A binder for this site on a bacterial DUF2132 domain-containing protein faces a mixed chemical problem. Aromatic and aliphatic side chains lie among arginines and a glutamate on the target's helices, with a loop alongside, so one small protein has to cover greasy surface while accommodating charges and backbone polar groups. All structures and binding changes here are computed, and none is confirmed by measurement.

The target sequence: MSGQANNPTHGVTLEMMLEQLQAHYGWDGLAARVDVRCFRNDPSIKSSLVFLRRTPWARAKVEALFIEMKSRPADTRPRLFGKKAG

The starting design, a helical minibinder of 91 residues: SEEERRRREIEAAVKEVFAELPQEQKELQRAAARGEPGGFERWEADPYQAELDRLMREADAEVERRGLSILDAIELLIRVHREYRERRRQQ

Predicted complex (target, then binder):
């Protein structure tokens, strides 16, 4: 088990996913990818959580986007270290 | 791959959960999602949706407590949706 294998998505709350997606894409990027009002009109983490919890199709789209973001090739980022093996 | 196949099956199940909603509830969700005037407010206050939110919050707590994977979490939420629909259909 290398220091590179840190991909557990167990127990990742919807809030954690949304925070990371918002930081990565911004609200505009989220709205472009998942067409829902809560990403366009006065967006906030709190209001988006309320909507996504009740709306499984929207949550599933957000979840798929999160998985896609996490699956980006590592070669698009500098290897920060592996100073101890990698 | 197996993970991609599972993801597609889950996406299909999510579409079925939406399609299985009473027509009134489908219209409420669409109006809220599209930002139609007053749509979000009507959806937010709707008693059907409010009880569903309570059930979903309980399910989210279980996801965290059990350490479920993202896909396992979505499957749990789908099951909660379907069970709620069945109970409402029997009323």
């Amino acid at each position: 088990m290398s220091g590179q294998a840190n991909n557990p998505t167990h127990g990742v709350t919807l809030e954690m996913m949304l925070e990371q997606l918002q930081a990565h894409y911004g609200w505009d990027g989220l709205a472009a990818r998942v067409d829902v009002r809560c990403f366009r009109n006065d967006p906030s983490i709190k209001s988006s959580l309320v909507f996504l919890r009740r709306t499984p199709w929207a949550r599933a789209k957000v979840e798929a986007l999160f998985i896609e973001m996490k699956s980006r090739p590592a070669d698009t980022r500098p290897r920060l270290f592996g100073k101890k093996a990698g | 791959s197996e993970e991609e196949r599972r993801r597609r099956e889950i996406e299909a199940a999510v579409k079925e959960v939406f399609a299985e909603l009473p027509q009134e509830q489908k219209e409420l969700q669409r109006a809220a999602a599209r930002g139609e005037p007053g749509g979000f407010e009507r959806w937010e206050a709707d008693p059907y949706q409010a009880e569903l939110d309570r059930l979903m919050r309980e399910a989210d707590a279980e996801v965290e407590r059990r350490g479920l994977s993202i896909l396992d979490a979505i499957e749990l939420l789908i099951r909660v949706h379907r069970e709620y629909r069945e109970r409402r259909r029997q009323q």

Every edit is to the binder, and each round is built on and compared with the working design, the best one so far.

Round 1 tries Gln29Leu, which in terms of predicted binding is a large step backward. In the binder's second helix, Gln29 rests against the target's Thr55 and hydrogen-bonds to its Trp57. With leucine, the model cannot place the binder reliably. Leucine is similar in size but cannot make that bond, so the amide is probably what matters. The starting design stands.

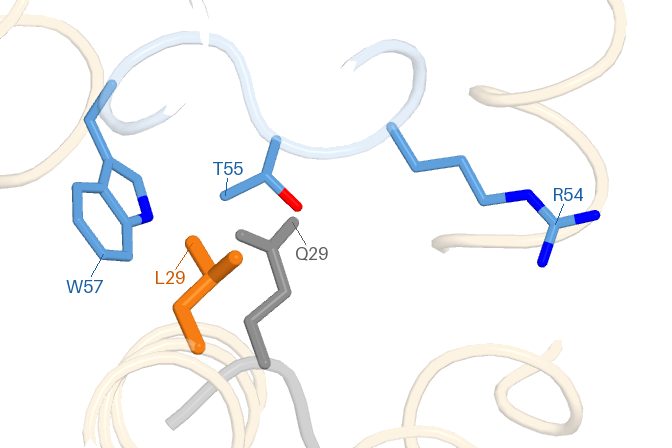
Gln29Leu beside the target's Arg54, Thr55 and Trp57, with the old side chain gray, the new one orange and target residues blue. In every panel, a dashed line is a polar contact in that particular model; the text counts only contacts that most of the models share.

Round 2 is Ile70Lys, and per the model it severely impairs recognition of the target. Ile70, in the binder's fifth helix, nestles against the target's Thr9, Phe66 and Ile67, whereas the lysine variant has no dependable binding geometry. A charge is likely hard to accommodate on this largely nonpolar patch, and Ile70 stays.

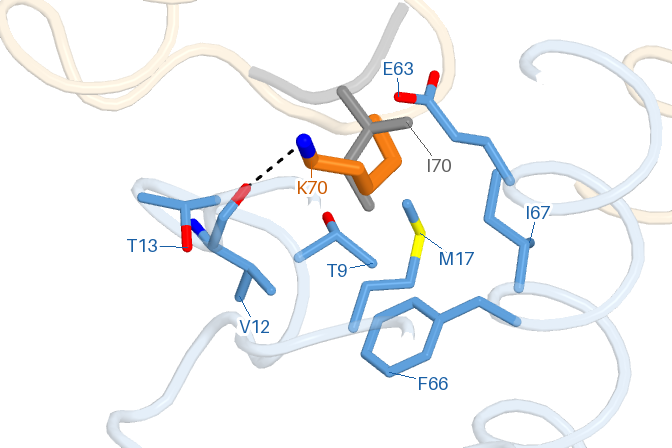
Ile70Lys with the target's Thr9, Phe66, Ile67 and their neighbors.

Round 3 pairs Asp53Asn/His81Tyr, and predicted affinity is sharply reduced. The binder's Asp53, in helix four, lies against the target's Arg54, and its His81, in helix five, against Pro56. No convincing complex emerges. Removing an acid beside arginines could be the cost, as could a larger ring against the proline; neither edit is kept.

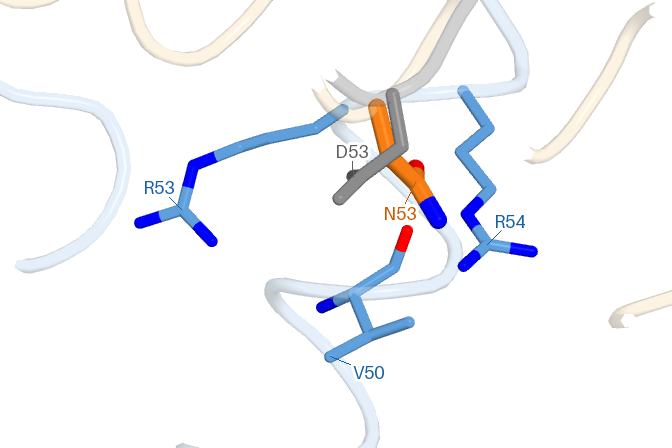
Asp53Asn, overlaid on the earlier design's pose, near the target's Val50, Arg53 and Arg54.

Round 4 evaluates Glu64Arg/Leu77Val, and the computed call is favorable. Binder position 64, in helix four, touches the target's Thr13 before and after, and position 77, in helix five, keeps touching Arg59. The contacts therefore do not explain the gain, or say whether the reversed charge or the smaller side chain supplies it. Both edits enter the working design.

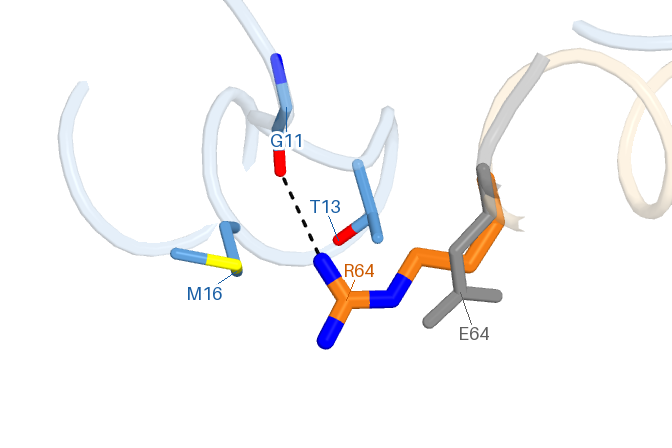
Glu64Arg beside the target's Gly11, Thr13 and Met16.

In round 5, predicted binding with Val14Lys improves. The valine, in the binder's first helix, sits against the target's Pro56 and Trp57; the lysine instead runs past Ala60 to form a salt bridge with Glu63. That charge pairing is the likely benefit. Elsewhere, the binder's Gln29 gains a hydrogen bond to the target's Arg54 backbone and its Ala33 gains contact with Trp57, while its Asp53 loses a salt bridge to Arg53 and its Ile70 loses contact with Glu63. Lys14 is carried forward.

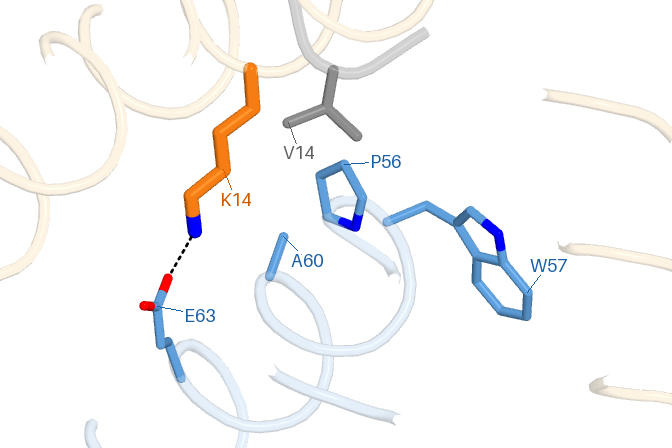
Val14Lys with the target's Pro56, Trp57, Ala60 and Glu63.

Round 6 combines Ala33Glu/Trp43Asp/Asp60Thr/His81Phe, a major setback for predicted binding. In the working design, Ala33 fits against the target's Val36, Phe51 and Trp57 and shares a backbone hydrogen bond with Arg37. The binder's Trp43 covers the target's Val50, Phe51 and Arg54, its Asp60 pairs with Arg59, and its His81 meets Pro56. The variant has no reliable pose and is dropped. Two new acids on greasy surface and a forfeited salt bridge are all plausible causes.

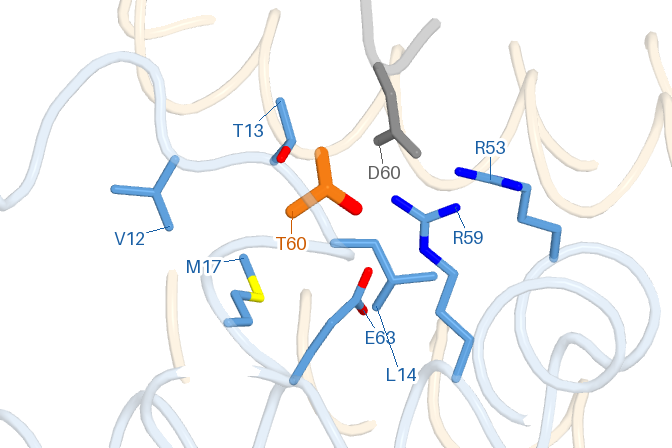
Asp60Thr, overlaid on the earlier pose, among target residues including Thr13, Leu14, Arg53 and Arg59.

Round 7 tests Trp43Met alone, and per the model recognition suffers badly. The indole, projecting from the binder's third helix, spans the target's Val50, Phe51 and Arg54, and with methionine the binder's placement becomes uncertain. In this background, a thin, flexible chain may cover too little of that surface. Trp43 remains.

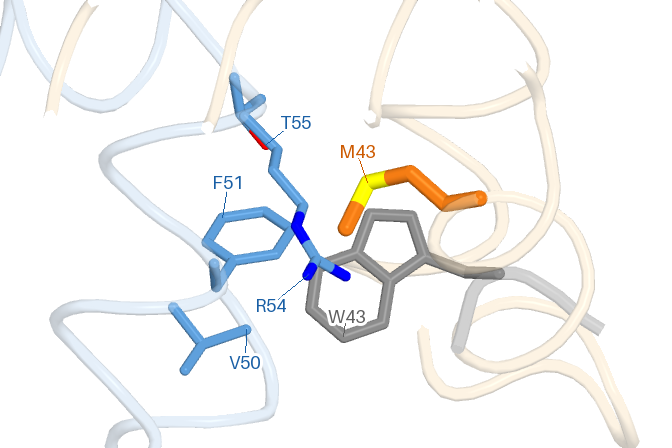
Trp43Met facing the target's Val50, Phe51, Arg54 and Thr55.

Round 8 makes Ile74Leu, and expected affinity improves. In the binder's fifth helix, isoleucine touches only the target's Glu63, while leucine also reaches Ile67. Moving the branch one carbon outward seems to add a little hydrophobic contact here. The salt bridge from the binder's Asp53 to the target's Arg53 also returns, and Leu74 joins the working design.

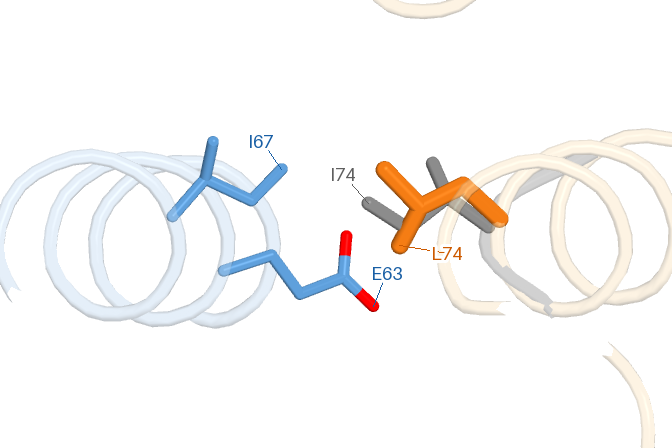
Ile74Leu beside the target's Glu63 and Ile67.

Round 9 evaluates Trp43Met on this updated design, and the computed call is strongly unfavorable. This time there is a complex to inspect: methionine retains the target's Phe51 and Arg54 but misses Val50. The binder's Phe40 takes up Val50 and its Val17 meets Pro56, but its Gln49 loses contact with Arg54 and its Asp53 loses the bridge to Arg53. The new contacts apparently fail to offset those losses, so tryptophan stays.

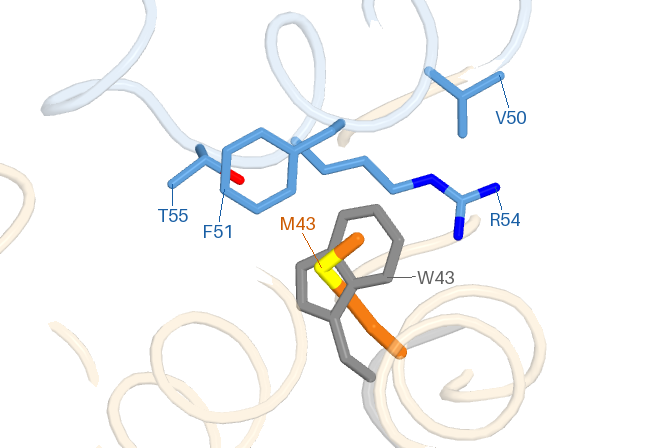
Trp43Met with the target's Val50, Phe51, Arg54 and Thr55.

In round 10, with Phe40Tyr/Glu44Asn/Ala50Leu/Val63Ala, predicted binding worsens greatly. The original contacts are modest: the binder's Phe40 grazes the target's Arg37, its Ala50 grazes Arg54, its Glu44 makes a backbone hydrogen bond with Arg54, and its Val63 rests on Gly11. The model finds no trustworthy arrangement for the variant. These contacts single out no culprit in helix three or four, and the set is discarded.

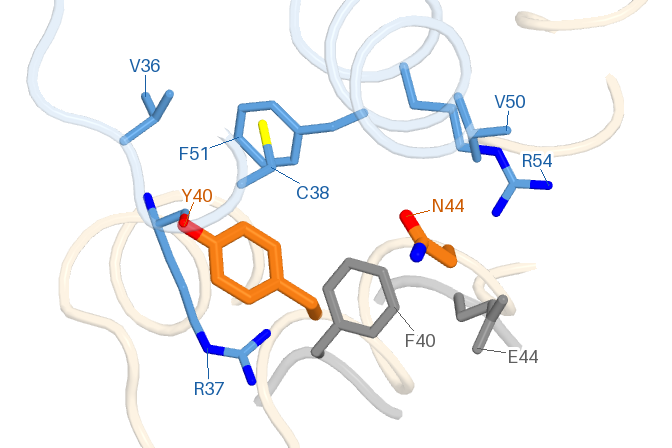
Glu44Asn and Phe40Tyr, overlaid on the earlier pose, near the target's Arg37, Val50, Phe51 and Arg54.

Round 11 brings Arg7Tyr/Phe18Ser/Trp43Asp/Val63Tyr, which in predicted binding falls far behind the working design. The binder's Arg7 lies on the target's Ile67, its Phe18 on Trp57, its Trp43 across Val50, Phe51 and Arg54, and its Val63 on Gly11. The variant cannot be positioned with confidence and is set aside. Trading two aromatics for small polar groups probably strips hydrophobic cover, though tyrosine might also crowd the target's loop.

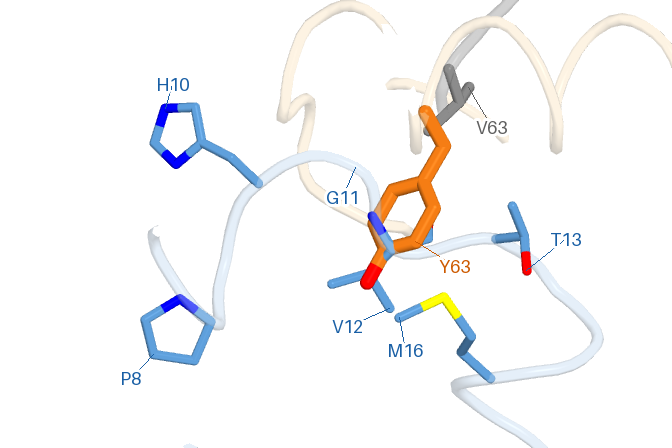
Val63Tyr, overlaid on the earlier pose, beside the target's His10, Gly11, Val12 and Thr13.

Round 12 is Leu68Ile, which the model expects to impair recognition severely. Leu68, in the loop between the binder's fourth and fifth helices, makes a backbone-to-backbone hydrogen bond with the target's Gly11. The isoleucine variant yields no credible complex, although it has the same backbone atoms. Perhaps leucine's particular shape holds the loop in position for that bond. Leu68 is retained.

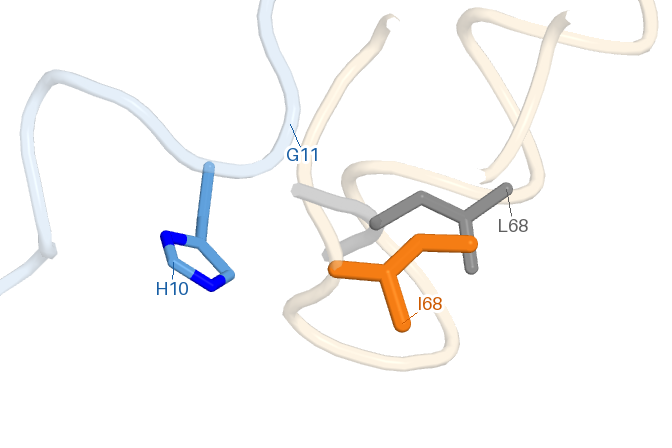
Leu68Ile, overlaid on the earlier pose, next to the target's His10 and Gly11.

Round 13 pairs Phe18Ile/Ile70Val, and predicted affinity rises. In the binder's first helix, Phe18 touches the target's Trp57, whereas isoleucine touches both Pro56 and Trp57. Binder position 70 loosens: valine gives up a backbone hydrogen bond to the target's Thr9 and only brushes Thr9, Met17, Phe66 and Ile67. The binder's Trp43 gains a backbone hydrogen bond with the target's Arg54. The broader fit at 18 is an appealing explanation, but neither edit is isolated. Both are adopted.

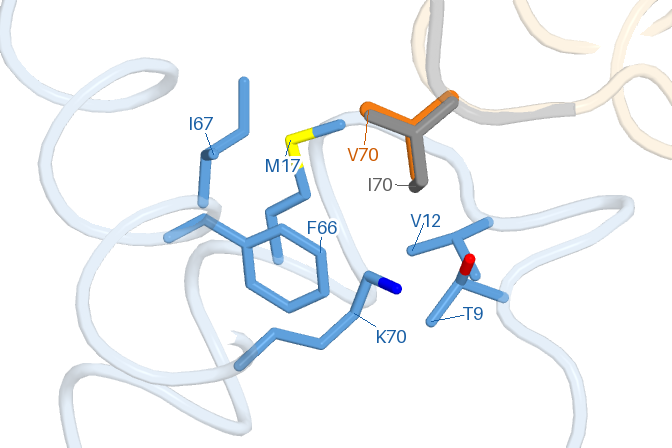
Ile70Val among target residues including Thr9, Met17, Phe66 and Ile67.

Round 14 evaluates Asp53Asn/Val70Phe, and the prediction is heavily unfavorable. The binder's Asp53 now forms salt bridges with the target's Arg53 and Arg54, which neutral asparagine cannot do. Phenylalanine may also be too bulky where Val70 skims the target's Phe66 and Ile67. With no secure pose to separate these effects, both edits are left behind.

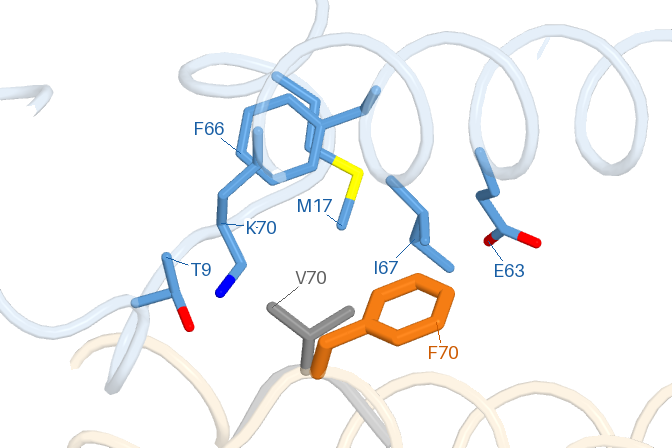
Val70Phe, overlaid on the earlier pose, near the target's Thr9, Met17, Phe66 and Ile67.

In round 15, modelled binding with Leu52Val/Val70Glu worsens steeply. The binder's Leu52, in helix four, leans on the target's Arg54, and its Val70 faces the patch around Phe66 and Ile67. The variant finds no well-defined position and is dropped. Glutamate, like lysine earlier, probably suits that nonpolar patch poorly, although shortening residue 52 could contribute.

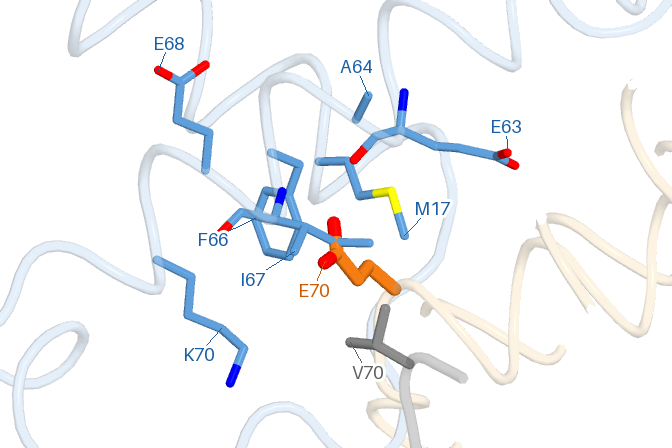
Val70Glu, overlaid on the earlier pose, with target residues including Met17, Glu63, Phe66 and Ile67.

Round 16 tries Ala33Pro/Leu68Arg, a large step down in predicted binding. Both original residues make backbone-to-backbone hydrogen bonds, Ala33 with the target's Arg37 and Leu68 with its Gly11. No reliable complex remains. Proline may distort the binder's second helix where it meets the target's Phe51 and Trp57, and arginine may unsettle the binder's loop. The working design is unchanged.

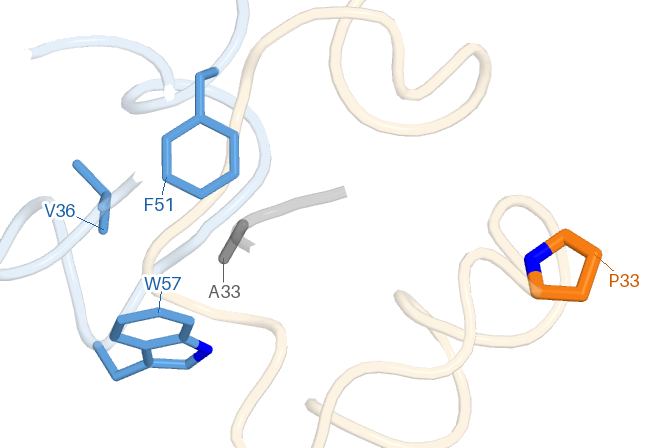
Ala33Pro, overlaid on the earlier pose, against the target's Val36, Phe51 and Trp57.

Round 17 is Glu44Arg/Val77Leu, which per the model probably impairs recognition. Binder residue 44 keeps its backbone hydrogen bond with the target's Arg54, and residue 77 still touches Arg59, so the contacts offer no explanation. A positive charge near the target's arginines could be unwelcome, or valine may simply fit better at 77. Neither edit is kept.

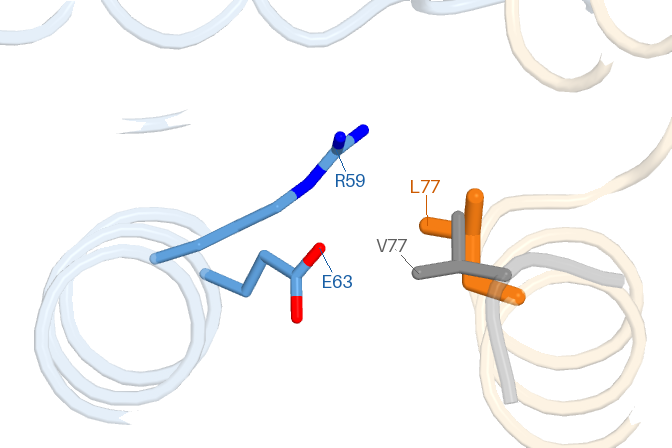
Val77Leu beside the target's Arg59 and Glu63.

Round 18 applies Trp43Met to the current working design, and predicted affinity is greatly reduced. Methionine holds the target's Phe51 and Arg54 but lets go of Val50, and the backbone hydrogen bonds from binder residues 43 and 44 to Arg54 both disappear. The likely cost is that nothing replaces these contacts. Trp43 stays.

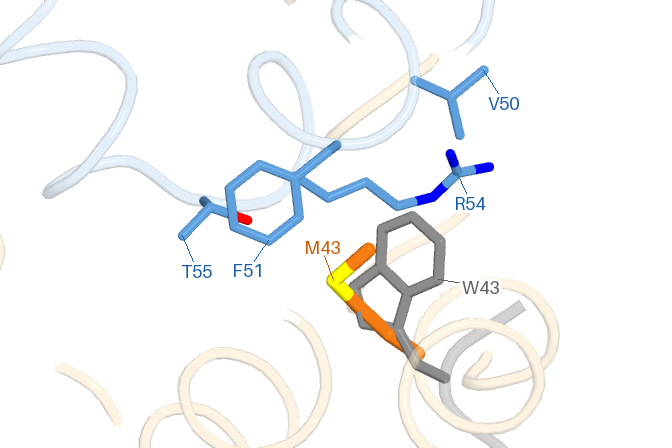
Trp43Met next to the target's Val50, Phe51, Arg54 and Thr55.

Round 19 evaluates Ala13Glu/Trp43Met/Val70Ile/Leu74Ile, and the computed call is favorable. Binder residue 13 has no lasting target contact in either form, and residue 74 touches the target's Glu63 either way. Ile70 restores close packing on the target's Thr9, Phe66 and Ile67, along with the backbone bond to Thr9.

Met43 again loses the target's Val50, and the backbone bonds from binder residues 43 and 44 to Arg54 go too. Here, however, the binder's Phe40 covers Val50, its Ala32 meets Phe51, and its Gln49 hydrogen-bonds to the Arg54 backbone. Together these changes may compensate for the missing indole, though no single edit can be credited. All four are carried forward.

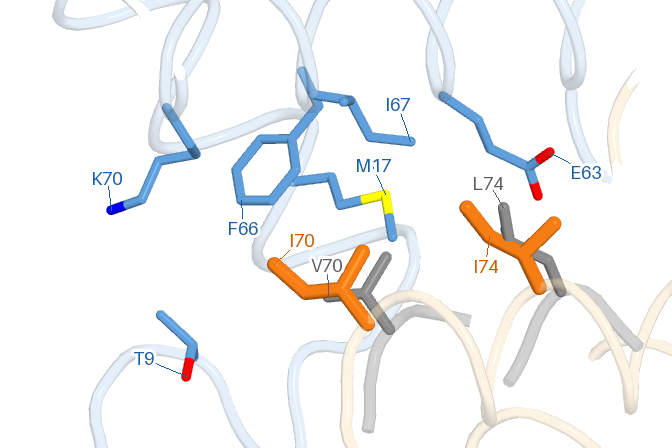
Val70Ile and Leu74Ile with the target's Thr9, Met17, Glu63, Phe66, Ile67 and Lys70.

This is the best design of the run, with a confidently modelled interface and predicted binding far better than at the start. With positions 70 and 74 back to isoleucine, its net edits are Ala13Glu/Val14Lys/Phe18Ile/Trp43Met/Glu64Arg/Leu77Val.

Its sequence: SEEERRRREIEAEKKEVIAELPQEQKELQRAAARGEPGGFERMEADPYQAELDRLMREADAEVRRRGLSILDAIELVIRVHREYRERRRQQ

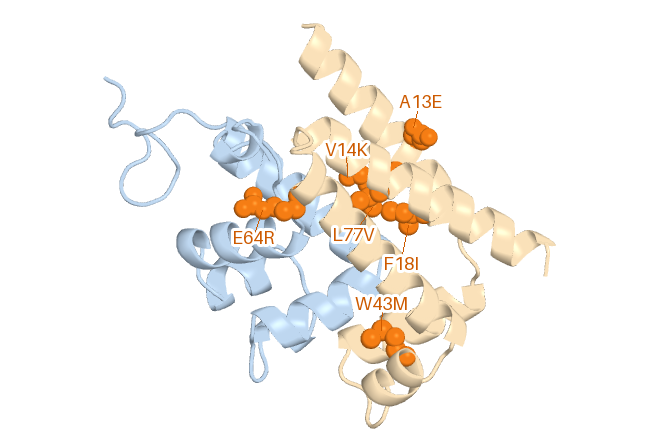
The final complex, with the target pale blue, the binder pale orange and side chains that differ from the start as orange spheres.

For this target, the predictions favor hydrophobic cover edged with well-placed polar groups. On the binder, that means a branched aliphatic residue at 70 against the target's Phe66 and Ile67, with isoleucine or leucine at 74, and nonpolar residues at 18 and 33 against Trp57. The target's Val50 and Phe51 need covering too, by the binder's Trp43 or, in the right background, by Met43 with help from Phe40 and Ala32.

Among polar contacts, the predictions favor the binder's Gln29 bonding to the target's Trp57, its Lys14 reaching Glu63, and its Leu68 with the backbone paired to Gly11. The best design also sets its Asp53 and Asp60 against the target's Arg53, Arg54 and Arg59, though these acids are edited only in combinations. The clearest things to avoid are lysine at binder position 70, leucine at 29, isoleucine at 68 and methionine at 43 as a lone edit. On the weaker evidence of grouped edits, the predictions also discourage acids on the greasy patches, a large ring at 70, proline at 33 and neutralizing the aspartates that face the target's arginines.